The target is a cytochrome c5 family protein from Spongiibacter.

Target sequence: MKIWPIPVGVMLLWCAPFVGAETGKSGEEVYQAICQACHASGVGNAPVMGDPVAWSSRAEAGMEALYDHAINGLSDKGVMPPMGMCMQCSEEEVKAAVDYILEQSR

Starting minibinder sequence: QSERNLRIAKLYLEILDKFEEEDARMLKERLEKFLEMKKEKGPSKDFDEVLEVMFKIMGEWLMEKLSQ

Backbone model:
């Protein structure tokens, strides 16, 4: 299987902006890998992705509050474990997942 | 069901403590912090539901490690 065609020209053009694309997971990737375990169906009274009322209500506290709850966990209006139990996520990757969920829940 | 889940959670803490990988340390830390949150709020259906998802995540990790 020949899955190793890294086009040299593309690599040169993208070296500076590649950090996020090569080393970081997108918000969608993080969501699909771990967050959907609770946010797809509402486990633990999690706000469901795609429910604009649930997410607009939570977003009224501000984006920094949403990021903090995702990183450190929440036990007020539902129960969220720290980092969503993602073992290999940076805080920035968790924040990207929050952004993705909100984007999909408008 | 809450008492059973607490026993299972403590079992996972003991199991994770036997692995030296960073992943095991992170899982243990997140579970410990979550149990602390549960202790402060008291028992609830929401906590048990999330614990059961956490068990699935940790169980899958453990099965993968044991297959290596």
């Amino acid at each position: 299987m020949k899955i190793w065609p890294i086009p040299v020209g593309v690599m040169l053009l993208w070296c500076a902006p590649f950090v996020g694309a090569e080393t970081g997971k997108s918000g969608e990737e993080v969501y699909q890998a771990i967050c959907q375990a609770c946010h797809a169906s509402g486990v633990g009274n999690a706000p469901v992705m795609g429910d604009p009322v649930a997410w607009s209500s939570r977003a009224e506290a501000g984006m920094e509050a949403l990021y903090d709850h995702a990183i450190n966990g929440l036990s007020d209006k539902g129960v969220m474990p720290p980092m969503g139990m993602c073992m290999q996520c940076s805080e920035e990757e968790v924040k990207a997942a929050v952004d993705y969920i909100l984007e999909q829940s408008r | 069901q809450s008492e059973r889940n607490l026993r299972i959670a403590k079992l996972y803490l003991e199991i994770l403590d036997k692995f030296e990988e960073e992943d095991a340390r992170m899982l243990k830390e997140r579970l410990e912090k979550f149990l602390e949150m549960k202790k402060e709020k008291g028992p609830s259906k929401d906590f048990d539901e999330v614990l059961e998802v956490m068990f699935k995540i940790m169980g899958e990790w453990l099965m993968e490690k044991l297959s290596q």

All structures and binding outcomes here come from computation, not experiment.

## Step 1: L27E, E49K, V53K, M54K

The binder's Leu27 touches target Met87, Glu49 hydrogen-bonds to the Gly44 backbone, Val53 meets Cys38 and Val43, and Met54 meets Pro81 and Met85. What do L27E, E49K, V53K and M54K do together?

Prediction: Affinity decreases, and the model cannot place the binder reliably. Charges on nonpolar surfaces are a plausible cause, though no single change can be blamed.

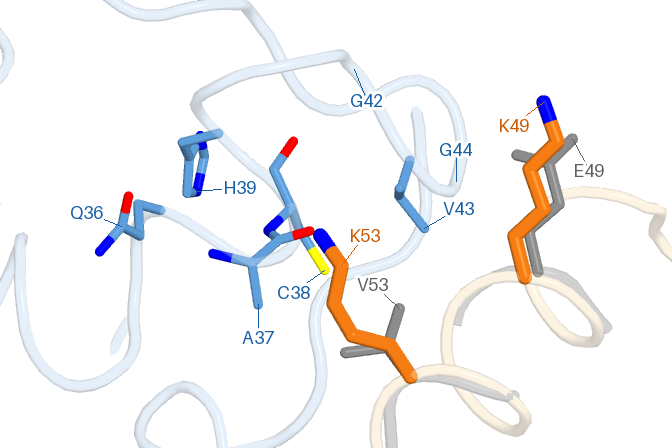
V53K and E49K overlaid on the earlier pose near target Cys38, Val43 and Gly44, with old side chains gray, new ones orange and target residues blue. In every panel, a dashed line is a polar contact in that particular model; the text counts only contacts that most of the models share.

## Step 2: R30Y

Arg30, on the binder's second helix, lies against target Met83 and Met85 and hydrogen-bonds to the Cys86 backbone. How does R30Y compare?

Prediction: Affinity rises, and this becomes the working design. Tyr30 gives up the hydrogen bond but adds target Pro82, while binder Phe34 reaches Met80. A broad ring probably suits this proline and methionine surface.

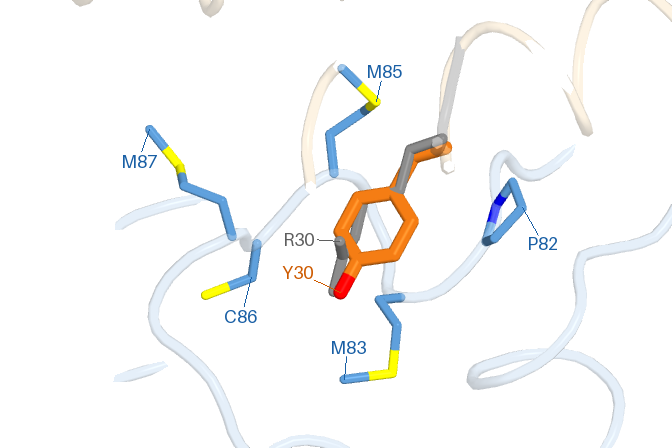
R30Y beside target Pro82, Met83 and Met85.

## Step 3: M26R

One turn away, binder Met26 touches target Met87. What happens with M26R?

Prediction: The change is advantageous and is kept. Arg26 still touches Met87 and now hydrogen-bonds to the target backbone at Met87 and Cys89. Its long stem seems to preserve the packing while its tip supplies donors.

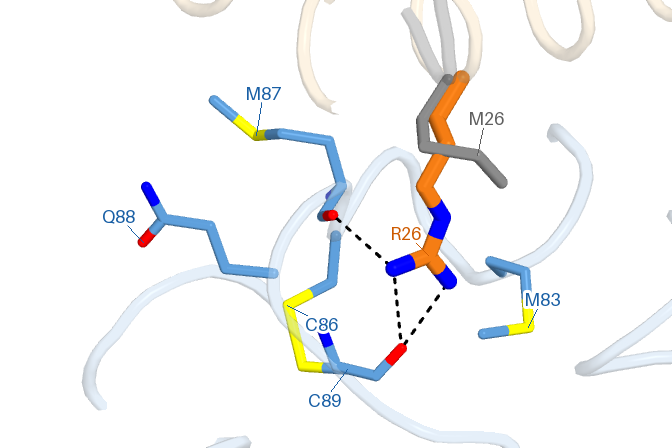
M26R near target Met87 and Cys89.

## Step 4: D46N

Asp46, on the binder's third helix, rests against target Gly44 and Val79. Does removing its charge with D46N matter?

Prediction: The variant binds worse and is dropped. Asn46 has the same neighbors, but binder Lys41 trades its salt bridge to target Asp76 for a hydrogen bond to the Ser75 backbone, which may be a poor exchange.

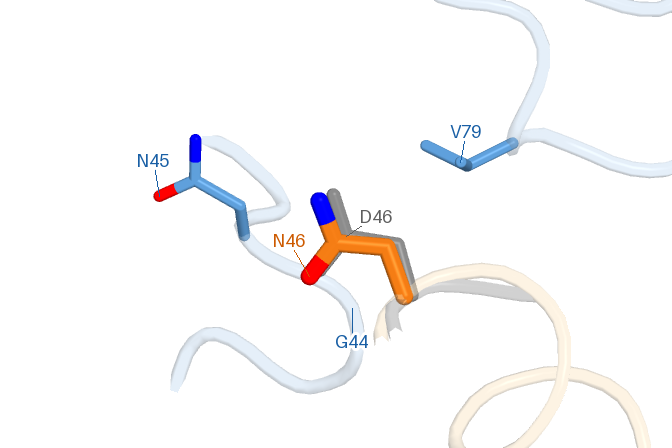
D46N beside target Gly44 and Val79.

## Step 5: Y30V

In the working design, Tyr30 covers target Pro82, Met83, Met85 and Met87. How does Y30V fare?

Prediction: Affinity falls sharply, so tyrosine stays. Val30 reaches only Pro82 and is probably too short to span the methionines.

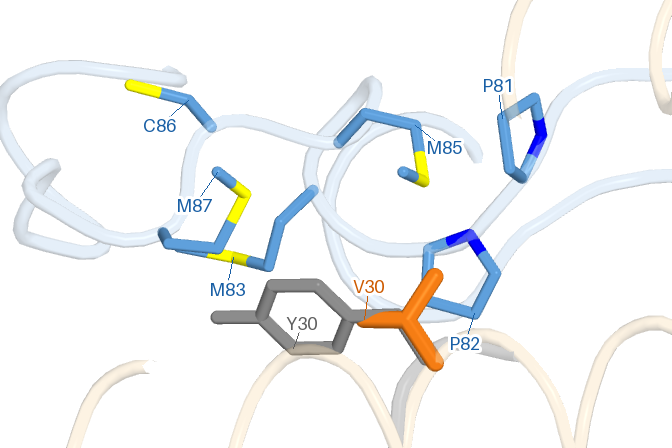
Y30V with target Pro82, Met83, Met85 and Met87.

## Step 6: D23E, L27M, K38L, D46N

Binder Asp23 and Leu27 touch target Met87, and Asp23 also hydrogen-bonds to Gln88. Lys38 has no lasting target contact, while Asp46 meets Gly44 and Val79. What comes of combining D23E, L27M, K38L and D46N?

Prediction: The set stabilizes the complex, and all four changes enter the working design. Met27 adds target Met85, Asn46 bonds to the Lys77 backbone, and binder Ile57 gains Met87. These gains may outweigh losses that include the Gln88 bond and the Asp76 salt bridge. Leu38 makes no regular contact. Credit cannot be divided, and D46N alone was unfavorable.

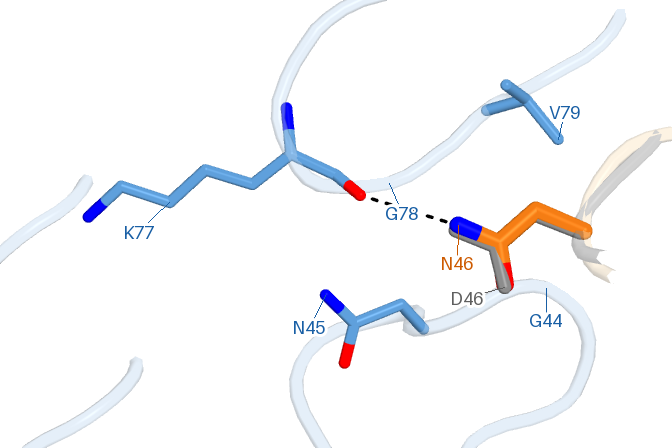
D46N near target Gly44, Lys77 and Val79.

## Step 7: R26W, M27Y, M37V, E49Q

Binder Arg26 bonds to the target backbone at Met87 and Cys89, and Glu49 at Gly44. Met27 touches Met85 and Met87, and Met37 touches Leu74 and Ser75. What follows from R26W, M27Y, M37V and E49Q?

Prediction: The combination is severely damaging and is discarded. No dependable bound arrangement emerges, so crowding by the new rings and loss of arginine's bonds are only possible explanations.

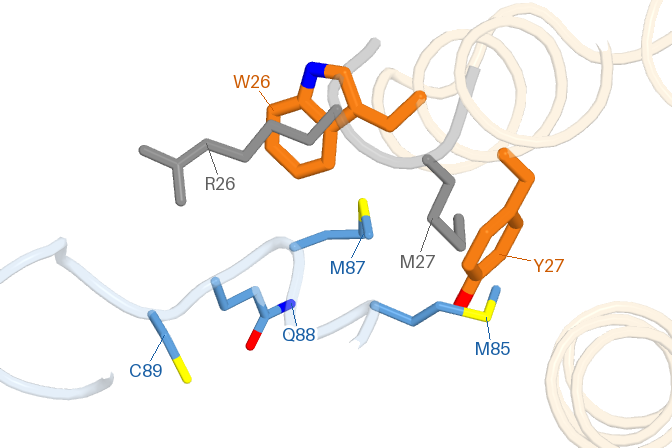
R26W and M27Y near target Met85, Met87 and Cys89.

## Step 8: Y30F, F34L, E49Q, I57V

Binder Tyr30 and Phe34 together cover target Val79 through Met83, plus Met85. Glu49 bonds to Gly44, and Ile57 touches Ile34, Met85 and Met87. What is the effect of Y30F, F34L, E49Q and I57V?

Prediction: Binding is far worse, the binder's placement is uncertain, and none is kept. Each change looks conservative, but trimming several side chains at once may loosen the fit.

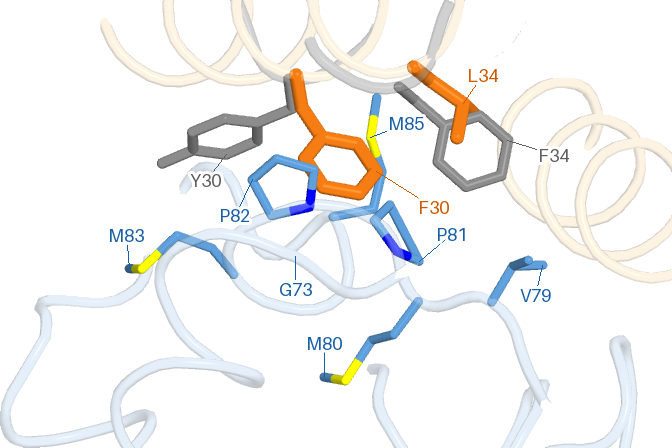
Y30F and F34L overlaid on the earlier pose, along target Val79 to Met83 and Met85.

## Step 9: F47L

Binder Phe47 contacts only target Val79. How does F47L affect binding?

Prediction: Affinity drops steeply, so Phe47 remains. Leu47 still meets Val79, but binder Met37 loses Ser75, and Asn46 loses Val79 and its Lys77 bond. The ring may help position its neighbors against this target loop.

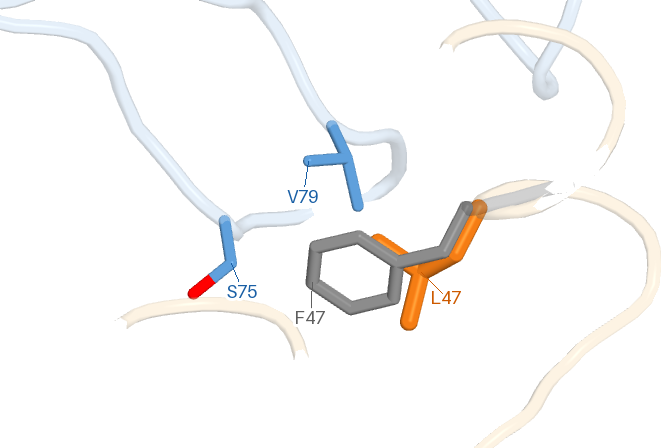
F47L near target Ser75 and Val79.

## Step 10: M54W

Binder Met54 sits against target Pro81 and Met85. What does the larger side chain of M54W do?

Prediction: It strongly destabilizes the complex and is set aside. Trp54 keeps both partners, yet binder Met27 and Tyr30 lose Met85, and Phe34 loses Met80. The rigid ring probably displaces neighbors, a cost that new contacts with target Asn72 and Pro82 do not repay.

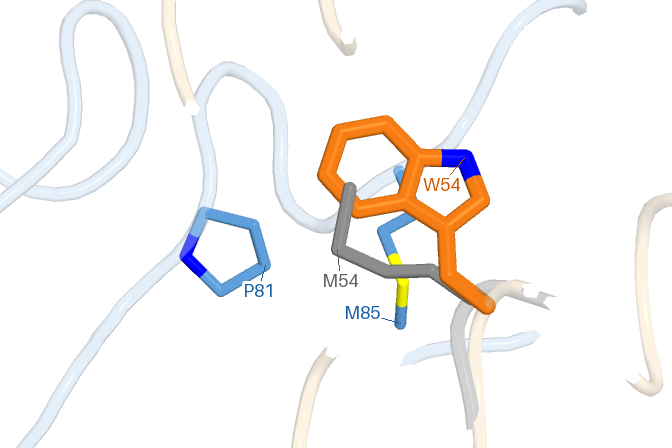
M54W against target Pro81 and Met85.

## Step 11: V53L

Binder Val53 touches Cys38 in a target helix. Where does V53L leave affinity?

Prediction: It decreases, and valine is retained. Leu53 meets target Ala37 instead, suggesting that the longer side chain fits less well beside Cys38.

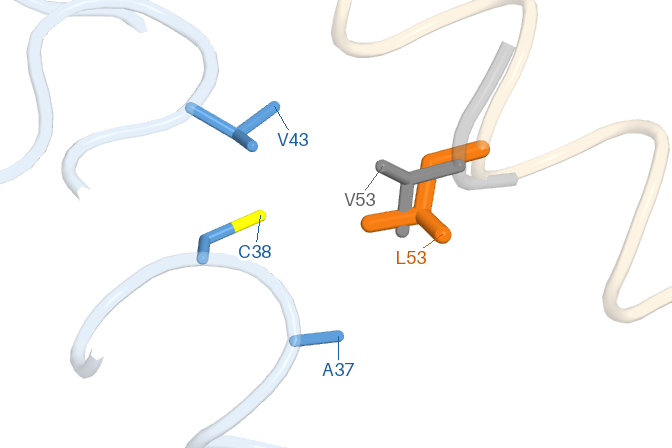
V53L near target Ala37 and Cys38.

## Step 12: F34Q

Binder Phe34 lies across target Val79, Met80 and Pro81. How does the polar change F34Q turn out?

Prediction: The design binds much worse and is not adopted. Gln34 bonds to the target's Leu74 backbone, the binder shifts, and Arg26 loses its hold on Met87 and Cys89. The ring likely anchors the helix.

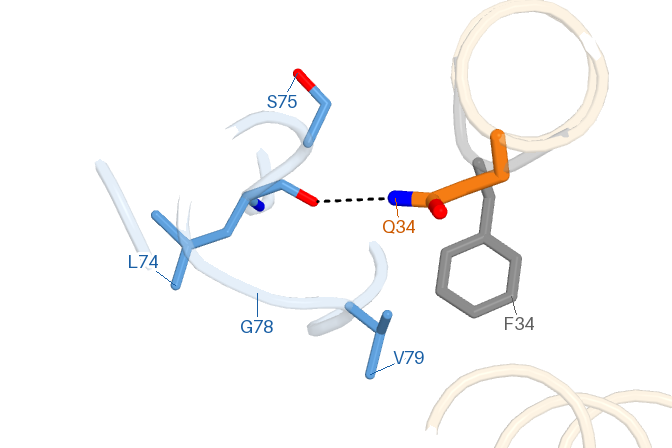
F34Q near target Leu74 and Val79, with the old binder overlaid on the new pose.

## Step 13: M27K, F47G, V50L, I57L

Binder Met27 and Ile57 share target Met85 and Met87, with Ile57 also touching Ile34. Phe47 and Val50 share Val79, with Val50 also touching Pro81. What results from M27K, F47G, V50L and I57L?

Prediction: Affinity falls a long way, no trustworthy complex is found, and the working design stands. Losing the Phe47 ring is a suspect given step 9, but the other changes could contribute.

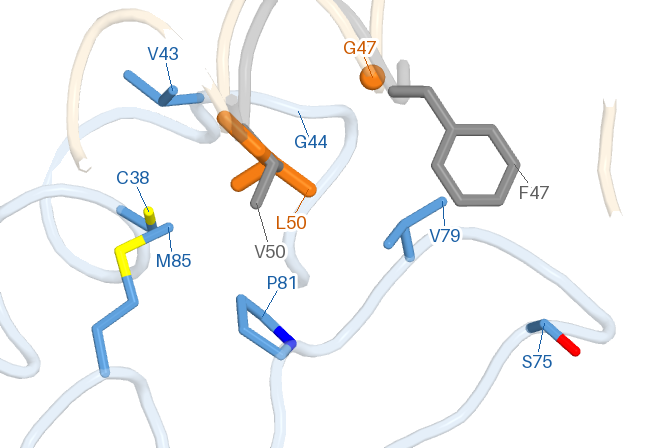
V50L and F47G near target Val79 and Pro81.

## Step 14: F34W, P43E, N46D, F47Y

Binder Phe34 covers target Val79 through Pro81, and Phe47 touches Val79. Asn46 meets Gly44, Val79 and the Lys77 backbone, while Pro43, in a binder loop, has no stable target contact. How do F34W, P43E, N46D and F47Y perform?

Prediction: They are highly damaging together and are left behind. Trp34 bonds to the Val79 backbone and touches Pro81 and Pro82, but loses Met80. Asp46 keeps only Gly44, Tyr47 stays on Val79, and Glu43 has no steady partner. The combined changes may disturb the fit along the target loop.

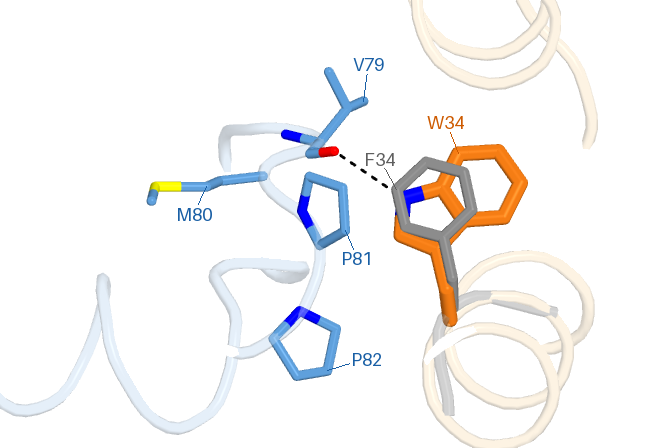
F34W beside target Val79 through Pro82.

## Step 15: N46S

Binder Asn46 touches target Gly44 and Val79 and bonds to the Lys77 backbone. What does N46S bring?

Prediction: Affinity declines, so asparagine stays. Ser46 keeps the first two neighbors but bonds to target Asn45 instead, and binder Lys41 regains its Asp76 salt bridge. In this design, reaching Lys77 may be worth more.

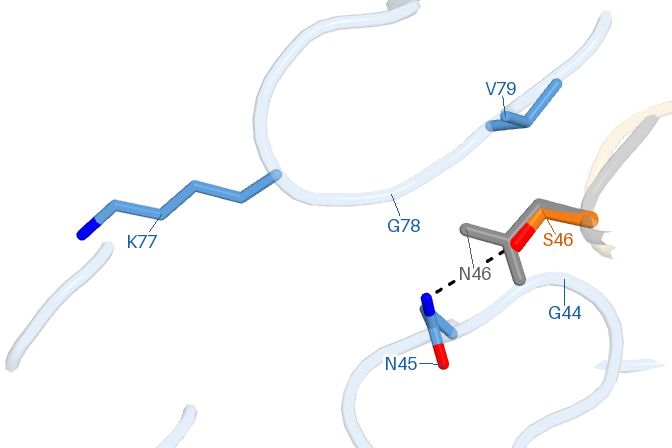
N46S among target Gly44, Asn45, Lys77 and Val79.

## Step 16: E23V

Binder Glu23 touches target Met87. How does a nonpolar replacement, E23V, compare?

Prediction: The complex is greatly destabilized, and Glu23 is kept. Val23 still touches Met87, but binder Met27 and Ile57 lose Met85, and Asn46 loses its Lys77 bond. The local contacts do not explain so large an effect.

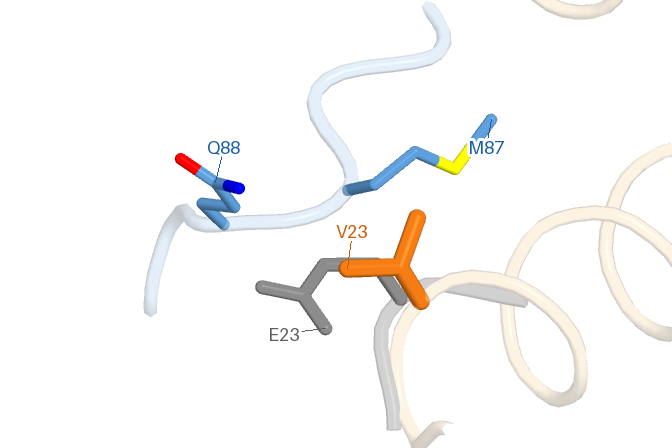
E23V near target Met87 and Gln88.

## Step 17: D17E, M27L, E29R, Y30M

Binder Asp17 and Glu29 have no persistent target contacts. Met27 touches target Met85 and Met87, and Tyr30 covers Pro82, Met83 and Met85. What happens with D17E, M27L, E29R and Y30M?

Prediction: The variant binds worse and is not carried forward. Glu17 and Arg29 remain without steady partners. Met30 adds Cys86 and Met87, but Leu27 loses Met85, and binder Ile57 loses Met85 and Met87. Wider reach at one position may not offset thinner packing nearby.

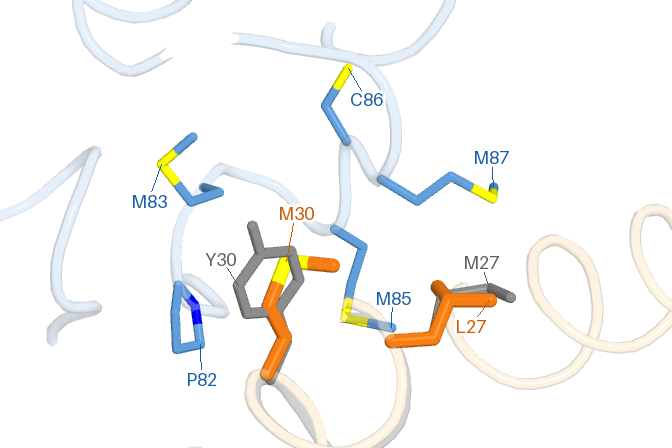
Y30M and M27L near target Pro82, Met83, Met85 and Met87.

## What this target wants

The best design is the one from step 6, carrying D23E, M26R, L27M, R30Y, K38L and D46N. Its interface is modelled with confidence, and it is predicted to bind far better than the start.

Final sequence: QSERNLRIAKLYLEILDKFEEEEARRMKEYLEKFLEMLKEKGPSKNFDEVLEVMFKIMGEWLMEKLSQ

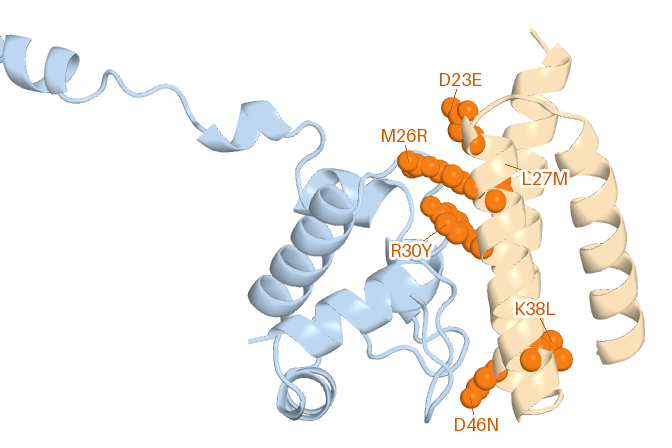
The final complex, with the target pale blue, the binder pale orange and side chains that differ from the start as orange spheres.

The predictions favor nonpolar coverage of the target loop from Val79 to Met87 by the binder's second and third helices. Single changes support Tyr30 over Pro82, Met83 and Met85, Phe34 across Val79 to Pro81, and Phe47 at Val79. They also favor flexible Met54 over tryptophan, and compact Val53 over leucine at Cys38. Met27, Met37, Val50, Ile57, Met58 and Trp61 extend the binder's packing, though none was tested alone.

Around this patch, the favored polar binder residues are Arg26, which reaches the Met87 and Cys89 backbone, and, in the final context, Asn46, which reaches the Lys77 backbone. Glu23 is strongly preferred to valine.

The predictions argue against smaller or polar substitutes for the binder's rings at 30, 34 and 47, extra bulk at 53 and 54, and several new charges in the nonpolar patch.